The target was a DUF2804 domain-containing protein from Vibrio, or possibly one domain of it: SLKNNNLVSFDLTPSLRPQPQSLPLMLSTPTGYSGWTYTQKHNALTVTGNLFILGEEQDLSQVAAGYDFSAGYMRRETSWRWASINHKDGDKSLGLNLAAGVNETGFCENVLWVDGERHLLNPVQFQFSRQNPRTDWRITSEDGCVDLVFEPINQRSEKKNFWFLKSNFRQYIGHFSGFVVDGNGSKHELDGVVGLTEDHYAKW

The starting antibody Fv, numbered sequentially along each chain, was: VH: EVQLVESGGGLVQPGGSLRLSCAASGFTIDDVQMHWVRQAPGKGLEWVAYINPGFEGTYYADSVKGRFTISADTSKNTAYLQMNSLRAEDTAVYYCARIDILSRYRRIDYWGQGTLVTVSS VL: DIQMTQSPSSLSASVGDRVTITCRASQSVYKKLAWYQQKPGKAPKLLIYSASNLQSGVPSRFSGSRSGTDFTLTISSLQPEDFATYYCQQYLIKPYTFGQGTKVEIK

In silico complex, binder last:
Amino acid sequence: SLKNNNLVSFDLTPSLRPQPQSLPLMLSTPTGYSGWTYTQKHNALTVTGNLFILGEEQDLSQVAAGYDFSAGYMRRETSWRWASINHKDGDKSLGLNLAAGVNETGFCENVLWVDGERHLLNPVQFQFSRQNPRTDWRITSEDGCVDLVFEPINQRSEKKNFWFLKSNFRQYIGHFSGFVVDGNGSKHELDGVVGLTEDHYAKW
Amino acid sequence: EVQLVESGGGLVQPGGSLRLSCAASGFTIDDVQMHWVRQAPGKGLEWVAYINPGFEGTYYADSVKGRFTISADTSKNTAYLQMNSLRAEDTAVYYCARIDILSRYRRIDYWGQGTLVTVSS
Amino acid sequence: DIQMTQSPSSLSASVGDRVTITCRASQSVYKKLAWYQQKPGKAPKLLIYSASNLQSGVPSRFSGSRSGTDFTLTISSLQPEDFATYYCQQYLIKPYTFGQGTKVEIK
Repeated sequence: SLKNNNLVSFDLTPSLRPQPQSLPLMLSTPTGYSGWTYTQKHNALTVTGNLFILGEEQDLSQVAAGYDFSAGYMRRETSWRWASINHKDGDKSLGLNLAAGVNETGFCENVLWVDGERHLLNPVQFQFSRQNPRTDWRITSEDGCVDLVFEPINQRSEKKNFWFLKSNFRQYIGHFSGFVVDGNGSKHELDGVVGLTEDHYAKW
Repeated sequence: EVQLVESGGGLVQPGGSLRLSCAASGFTIDDVQMHWVRQAPGKGLEWVAYINPGFEGTYYADSVKGRFTISADTSKNTAYLQMNSLRAEDTAVYYCARIDILSRYRRIDYWGQGTLVTVSS
Repeated sequence: DIQMTQSPSSLSASVGDRVTITCRASQSVYKKLAWYQQKPGKAPKLLIYSASNLQSGVPSRFSGSRSGTDFTLTISSLQPEDFATYYCQQYLIKPYTFGQGTKVEIK
């Protein structure tokens, strides 16, 4: 079984700070509910404040974080695959948001942040086995600018059934290896970088 | 000190079965992948299977899929390889090995001494 | 599956020689390449991981490098204990695969 340490406390609320001139991904897209959805995402942000896990203060100077915000009207059925990296190594940072299977959007939510600089990426495909969740995921783009292997460490799952909502949610933490090419043509190789993937389906 | 000790090898007839054990000490197998790698006499190394006991994931090489089953008992800190329908080409020294899944560099860092499996009439 | 092709399959060298062993992957494995040393009757021992990182406890005369899909293990000054068989291994994509081995023998 996985070790679960439930004693987490905050001395101060952590806050997220973008690097100067770093821009989030900001998108307004139509939905199947005769409306729109606004999405804002920003990865590889600097974290300040204090965090304690099992009474041990964590060193936030090498921690990167991100947020994912949405507002508007949701479709009654959604399905997506998602990957997210928030990585910091000294003064260098790399943020990545990749998604596929958001059925009502004609827009790509794929973004790379290199030292805070935003680079939009082309669509990607996720190759994984839902029946055998221990297998690696492969994430590729047709233009060859994204080619990643994700090796899961652990999984978090949640299944919620309300009288008006069904949701099946699987989120994995693991290591990414491979590369992403930025908008300047520079190749960024990843070697076991911690991040998240997600396989989600919801209907209400 | 990290140690891996294989046992259970021996002589078996084609079509027979054998169960290998890999007893681990110096670490908890919950935090690693346990791998089996084999080496036929005079030949190179061939990866066989792994299990992630903490995540309950398994993966097999095509050459053994359907015939071999990898498992683990975390309370005994031991991994197992159940080998069924054995063939002459399964004759090899079988090594147990580990990969620390919490390490970003995921590589085989420790090997056991190996146990010989001979499949012969 | 990713094929790993080692060369040479064997070599003869004298103590003190600089030895170079190469390994080519059939497709990109990025930095996920390891080198192992195996002596007769013994289990393999990890030397190099991530193409160029020296495993703890391994002498500094061993080094690894990468150029695209070509990887090189170098022993800068061969010692008597270095006569062994060397294997490369990719560990990016399962099934993990090994090169066929390079035997380093006394000249």

All structures and binding outcomes here were predicted by computation, and none was measured.

The first design changed heavy-chain Asp31 to Thr, at a CDR-H1 position with no steady target contact. For this variant, binding probably persisted almost unchanged. Threonine made no steady contact either, which suggested that the charge here mattered little. Although heavy-chain Phe55 lost touch with target Tyr172, the starting design remained the reference, the best so far against which each new design was judged.

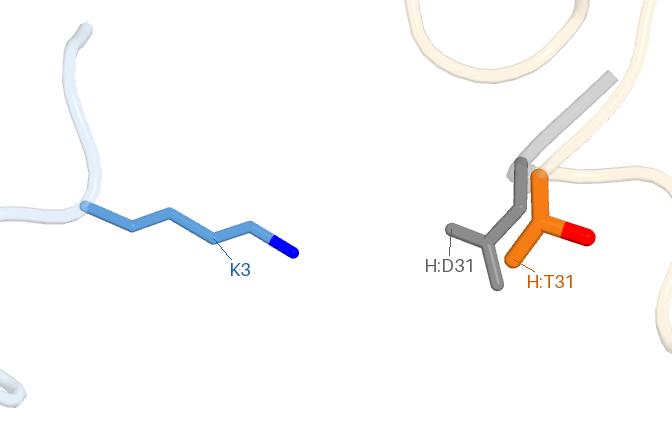
Heavy-chain Asp31 to Thr is shown with target Lys3, with the old side chain gray, the new one orange and the target blue. Each close-up shows one of several predicted models, with close polar atoms joined by dashes; the description keeps to bonds found in a majority of the models.

Light-chain Leu92, in CDR-L3, rested against target Val149. With Leu92 to Glu, the binder was predicted to hold the target far less firmly. The complex could not be modelled reliably, but a carboxylate is costly to remove from water and would probably be a poor partner for valine. Leucine was kept.

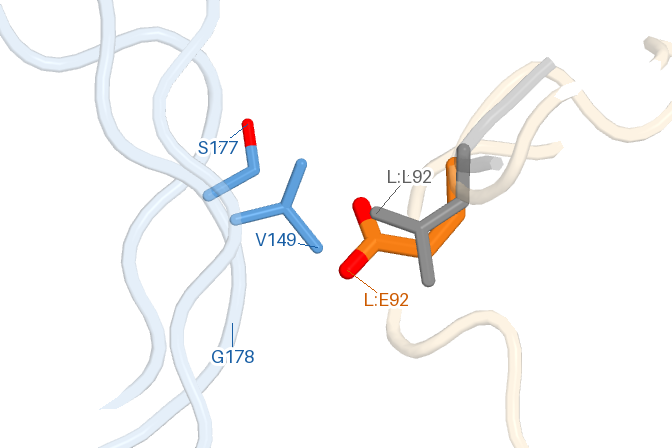
Light-chain Leu92 to Glu is shown with target Val149, Ser177 and Gly178.

Heavy-chain Ile101, in CDR-H3, lay against target Ile153. Following Ile101 to Leu, the target was expected to be bound far worse than by the reference, and no dependable arrangement emerged. The two side chains are equally large and similarly hydrophobic, so shape was the likely cause: isoleucine branches at the beta carbon, next to the backbone, and leucine one carbon farther out. Isoleucine stayed.

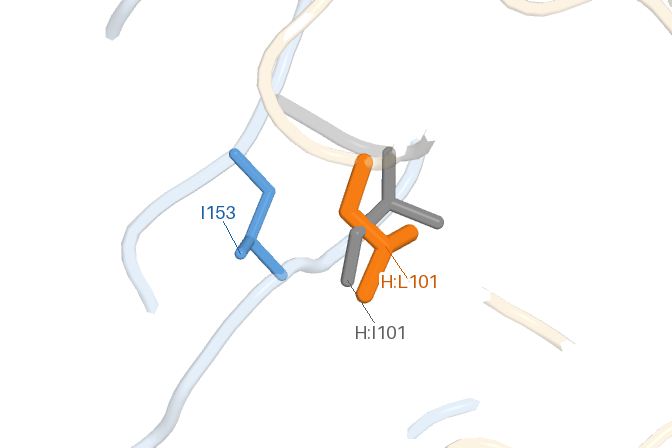
Heavy-chain Ile101 to Leu is shown with target Ile153.

The next design combined heavy-chain Tyr50 to Arg and Arg106 to His. Tyr50, in CDR-H2, had no steady contact, whereas Arg106, in CDR-H3, touched target Glu151 and hydrogen-bonded to His175 and the Pro152 backbone. In silico, the pair looked like a large downgrade and was dropped. The binder's placement was uncertain. Histidine, shorter and mostly neutral, may have failed to span arginine's partners, though the new charge at position 50 could also have been responsible.

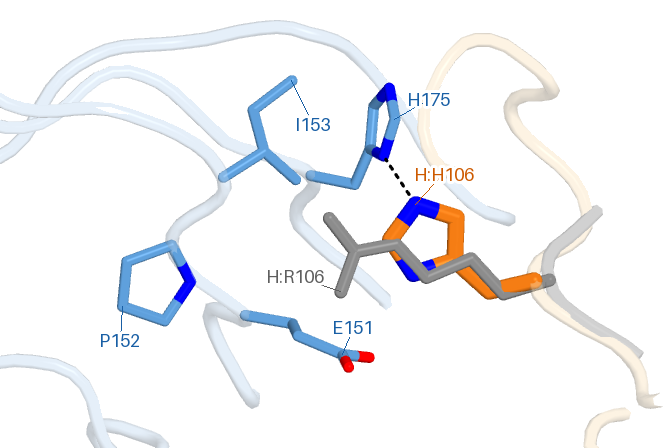
Heavy-chain Arg106 to His is shown with target Glu151, Pro152, Ile153 and His175.

Heavy-chain Arg106 to Gly was paired with light-chain Leu92 to Arg, altering the residues that met target Glu151, Pro152 and His175, and Val149, respectively. For this variant, predicted binding deteriorated, with no trustworthy model of the complex. Glycine has no side chain to offer hydrogen bonds, and arginine again put a charge where leucine had met valine. Either could have caused the loss, and neither was retained.

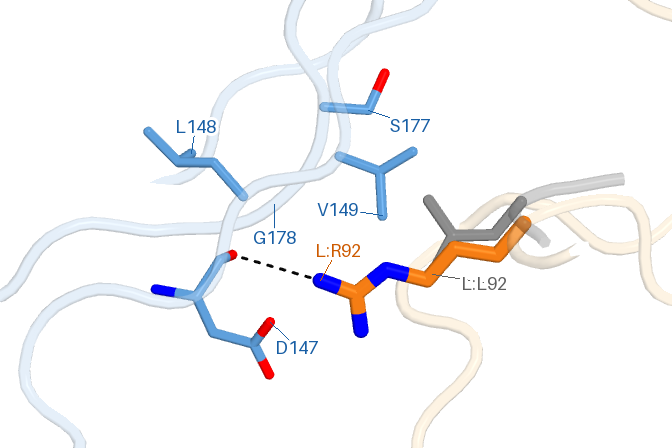
Light-chain Leu92 to Arg is shown with target Asp147, Val149, Ser177 and Gly178.

Heavy-chain Phe55, in CDR-H2, made a backbone hydrogen bond to target Arg134 and lay among Arg134, Pro152, Asn154, Gln155 and Tyr172. With Phe55 to Leu, the modelled binder held the target more firmly. Leucine kept the hydrogen bond and the packing against Arg134, Pro152 and Asn154, but exchanged Gln155 and Tyr172 for Ile153. Heavy-chain Thr58 also gained a backbone hydrogen bond to target Asn132. The smaller, more flexible side chain may have let the loop settle more snugly. This design became the reference.

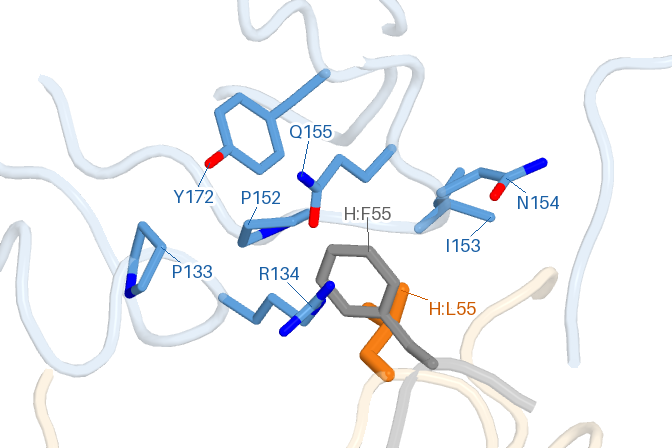
Heavy-chain Phe55 to Leu is shown with target Arg134, Pro152, Ile153, Asn154, Gln155 and Tyr172.

In this reference, light-chain Tyr30 of CDR-L1 lay across target Gly178, Glu189, Leu190 and Asp191 and hydrogen-bonded to the Leu190 backbone. Following Tyr30 to Lys, the target was expected to be bound far worse, and the binder could not be placed with confidence. The nearby acidic residues might have welcomed a positive charge, but the broad ring and its hydroxyl apparently mattered more. Tyrosine was kept.

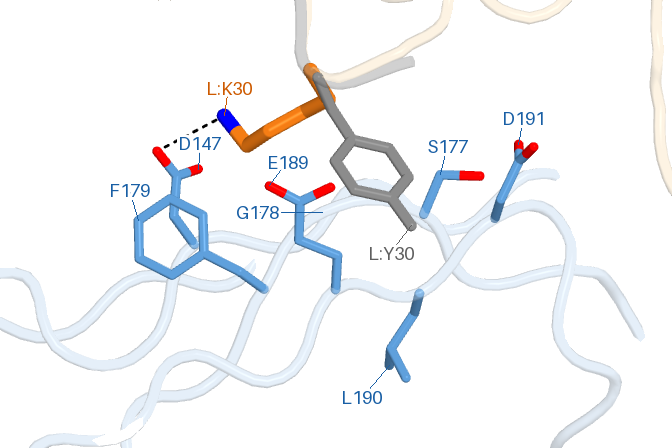
Light-chain Tyr30 to Lys is shown with target Gly178, Glu189, Leu190 and Asp191.

Light-chain Tyr30 to Gln was then combined with heavy-chain Ile101 to Leu, changing both the ring over target Gly178 and the contact with Ile153. By computation, this looked like a severe downgrade, without a dependable structure, and it was discarded. Because Ile101 to Leu had already been very damaging alone, the result said little about glutamine.

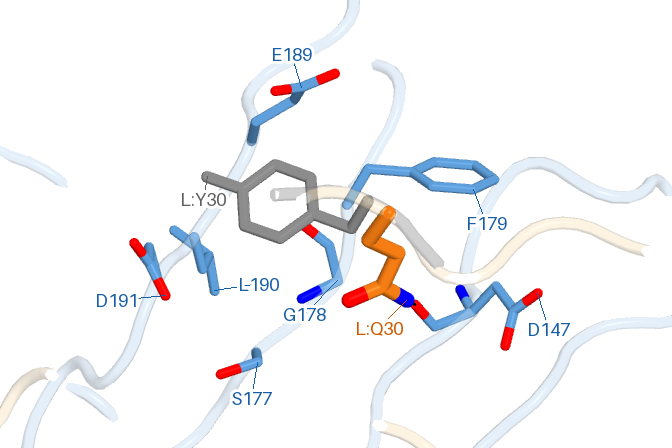
Light-chain Tyr30 to Gln is shown with target Gly178, Glu189, Leu190 and Asp191.

Another design joined heavy-chain Tyr50 to Lys with light-chain Lys31 to Asn. Tyr50 only grazed target Thr135, and Lys31, in CDR-L1, only grazed Glu189 and Asp191. For this variant, binding probably deteriorated. Lys50 found no steady partner, while Asn31 touched and hydrogen-bonded to target Asp191. Heavy-chain Arg106 gained a salt bridge to target Glu151, but light-chain Tyr96 lost its hydrogen bond to that residue, and light-chain Lys94 its packing against target Asp136. Removing a positive charge near an acidic patch may have hurt, as may losing the ring at position 50. The reference stood.

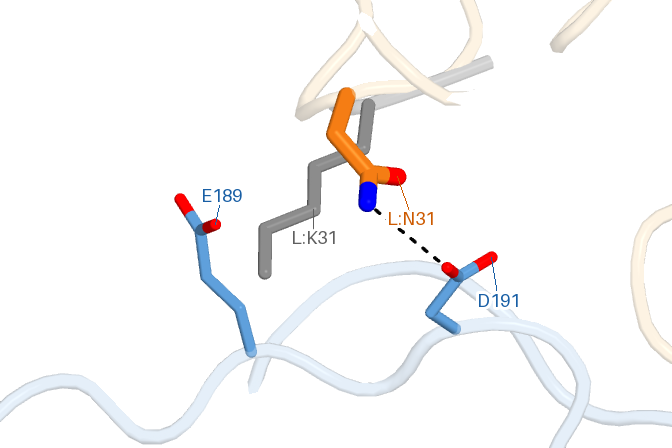
Light-chain Lys31 to Asn is shown with target Glu189 and Asp191.

Heavy-chain Arg104 to Phe was made together with light-chain Tyr30 to Val. Arg104, in CDR-H3, hydrogen-bonded to the backbone of target Asp191 and touched Gly192, adjoining the stretch covered by Tyr30. With both substitutions, the binder was predicted to hold the target far less firmly, and its position was unresolved. Neither new side chain can donate a hydrogen bond, so the loss of backbone recognition at either site was a plausible cause. Both were set aside.

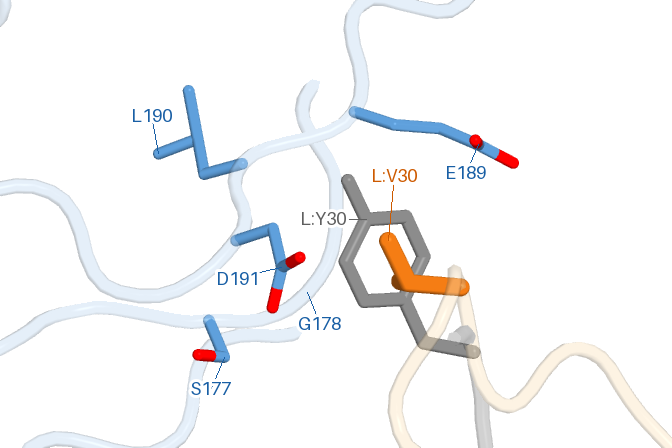
Light-chain Tyr30 to Val is shown with target Gly178, Glu189, Leu190 and Asp191.

The following design returned heavy-chain Leu55 to Phe and changed heavy-chain Tyr105 to Gly. Leu55 met target Arg134 and Pro152 through Asn154, while Tyr105, in CDR-H3, leaned on Asp191. The target was expected to be bound far worse than by the reference, and no credible complex was obtained. Since the starting design had accommodated Phe55, the reversion alone seemed insufficient to explain this. Glycine probably both removed a useful surface and loosened the loop. Neither substitution was kept.

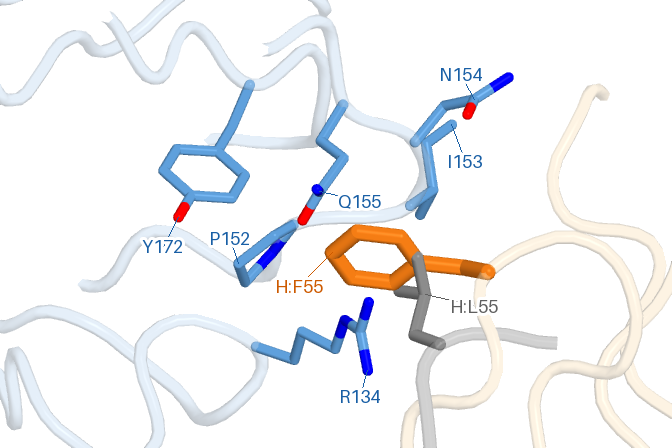
Heavy-chain Leu55 to Phe is shown with target Arg134, Pro152, Ile153 and Asn154.

Heavy-chain Gly57 to Ala, in CDR-H2, came with heavy-chain Ile99 to Val, in CDR-H3. Gly57 brushed target Asn132, and Ile99 had no steady contact. Checked in silico, the pair looked like an upgrade. Ala57 settled against target Arg134 and Val99 stayed clear of the target, while light-chain Lys94 lost its packing against target Asp136 and light-chain Tyr96 its hydrogen bond to target Glu151. The added methyl may have filled a gap or steadied the loop, although an indirect effect of valine was also possible. Both substitutions entered the reference.

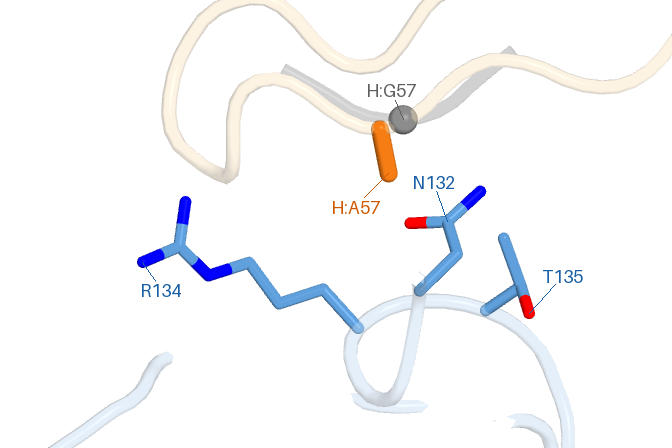
Heavy-chain Gly57 to Ala is shown with target Asn132, Arg134 and Thr135.

Heavy-chain Ile101, still against target Ile153, was next changed to Val. For this variant, predicted binding remained about the same. Valine touched target Asn154 instead. Unlike leucine, it preserves the beta branch, which supported the inference that shape near the backbone mattered more than length. The reference kept isoleucine.

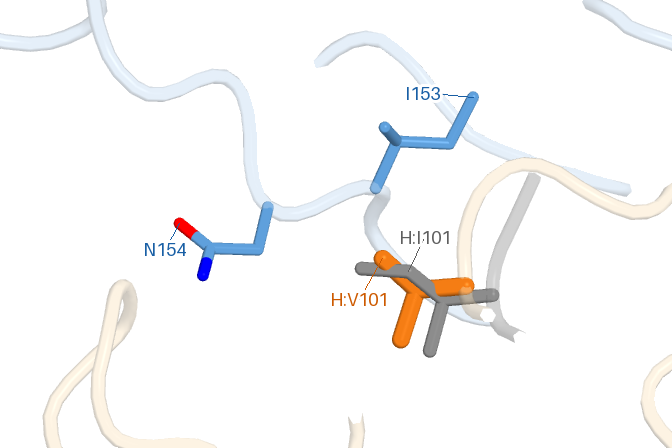
Heavy-chain Ile101 to Val is shown with target Ile153 and Asn154.

Heavy-chain Leu55 to Trp and Tyr105 to Asn together altered the residues facing target Arg134 and Pro152 through Asn154 on one side and Asp191 on the other. With these, the binder was expected to hold the target much less firmly, and modelling gave no reliable arrangement. Tryptophan may have crowded a site where leucine had outperformed phenylalanine, or asparagine may have been too small to replace the tyrosine ring. The pair was not carried forward.

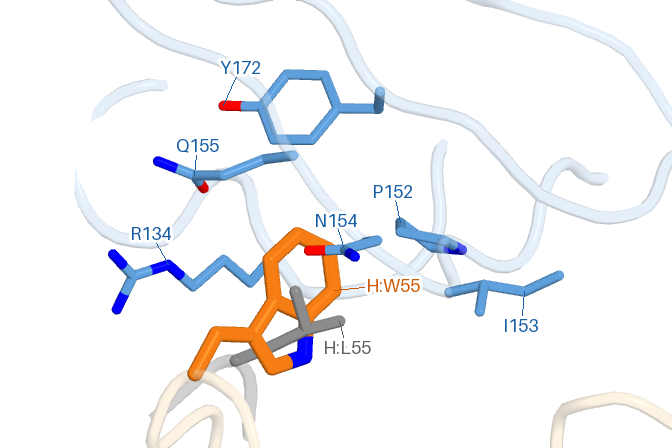
Heavy-chain Leu55 to Trp is shown with target Arg134, Pro152, Ile153 and Asn154.

Heavy-chain Asn52 to Gln, in CDR-H2, was combined with heavy-chain Ser103 to Asp, in CDR-H3. The original residues made only glancing contact with target Pro152 and His175, respectively. Following these substitutions, the target was predicted to be bound better than by the reference. Gln52 hydrogen-bonded to the backbone of target Pro152 and Ile153, while Asp103 still only grazed His175. Heavy-chain Leu102 gained contact with target Ile153, as Leu55 withdrew from Ile153 and Arg134. Glutamine's extra methylene plausibly brought its amide within reach of the strand, but its contribution could not be separated from that of aspartate. This design became the reference.

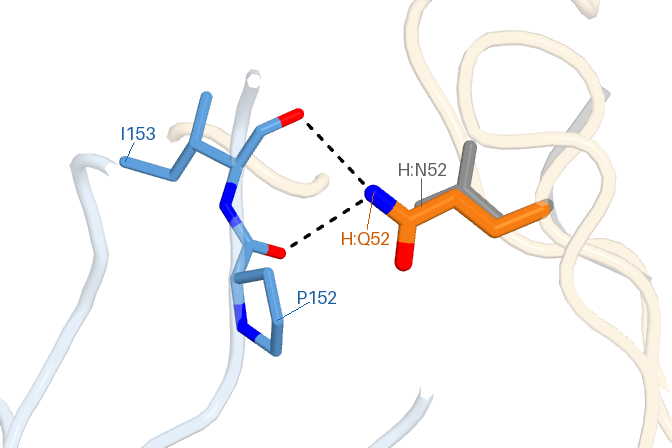
Heavy-chain Asn52 to Gln is shown with target Pro152 and Ile153.

Heavy-chain Tyr59, in CDR-H2, rested on target Ser129 and Gln131. In silico, Tyr59 to Phe looked like an even exchange. Phenylalanine kept the same contacts, suggesting that the ring did the work and the hydroxyl was dispensable. The reference was unchanged.

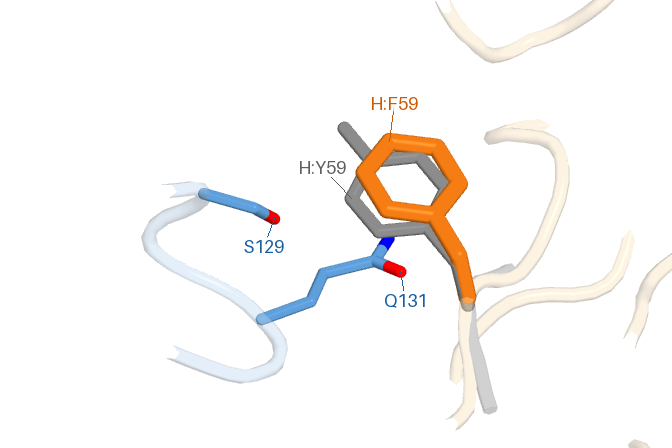
Heavy-chain Tyr59 to Phe is shown with target Ser129 and Gln131.

The best design overall thus carried Asn52 to Gln, Phe55 to Leu, Gly57 to Ala, Ile99 to Val and Ser103 to Asp, all in the heavy chain. Its predicted binding was far better than that of the starting design, although confidence in the modelled interface was only moderate.

Its sequence was: VH: EVQLVESGGGLVQPGGSLRLSCAASGFTIDDVQMHWVRQAPGKGLEWVAYIQPGLEATYYADSVKGRFTISADTSKNTAYLQMNSLRAEDTAVYYCARVDILDRYRRIDYWGQGTLVTVSS VL: DIQMTQSPSSLSASVGDRVTITCRASQSVYKKLAWYQQKPGKAPKLLIYSASNLQSGVPSRFSGSRSGTDFTLTISSLQPEDFATYYCQQYLIKPYTFGQGTKVEIK

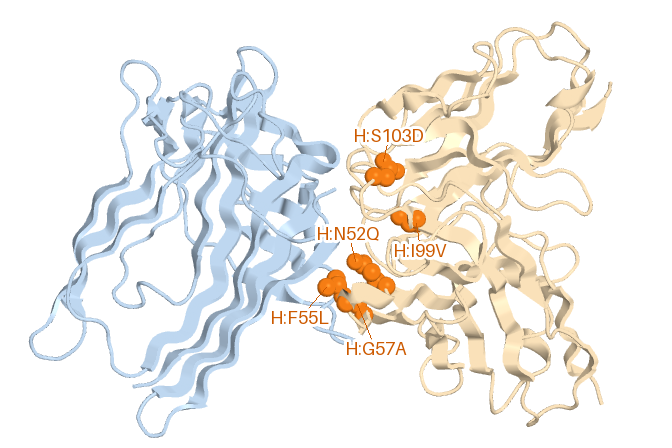
The final complex is shown with the target pale blue, the binder pale orange and the side chains that differ from the start as orange spheres.

Taken together, the predictions favored a binder that combined close hydrophobic fit with hydrogen bonds to the target's strand backbone. Along target Glu151 to Gln155, they favored leucine at heavy-chain 55 and a beta-branched isoleucine or valine at 101, with heavy-chain Gln52 and Arg106 reaching the backbone. Around target Gly178 and Glu189 to Gly192, the preferred designs retained light-chain Tyr30 and heavy-chain Arg104 and Tyr105, while light-chain Ser50 and Arg66 supplied polar partners for target Asp191 and Glu189. Target Val149 suited the hydrophobic light-chain Leu92, target Asp136 paired with light-chain Lys94, and either tyrosine or phenylalanine at heavy-chain 59 served for target Ser129 and Gln131.

The predictions argued against leucine at heavy-chain 101, glutamate at light-chain 92, lysine at light-chain 30 and removal of the ring at heavy-chain 105. On the weaker evidence of paired substitutions, they also discouraged a bulky tryptophan at heavy-chain 55, a positive charge at heavy-chain 50, and replacement of heavy-chain Arg104 or Arg106. The predicted gains all involved modest changes of side-chain size in CDR-H2, with those anchoring residues left in place.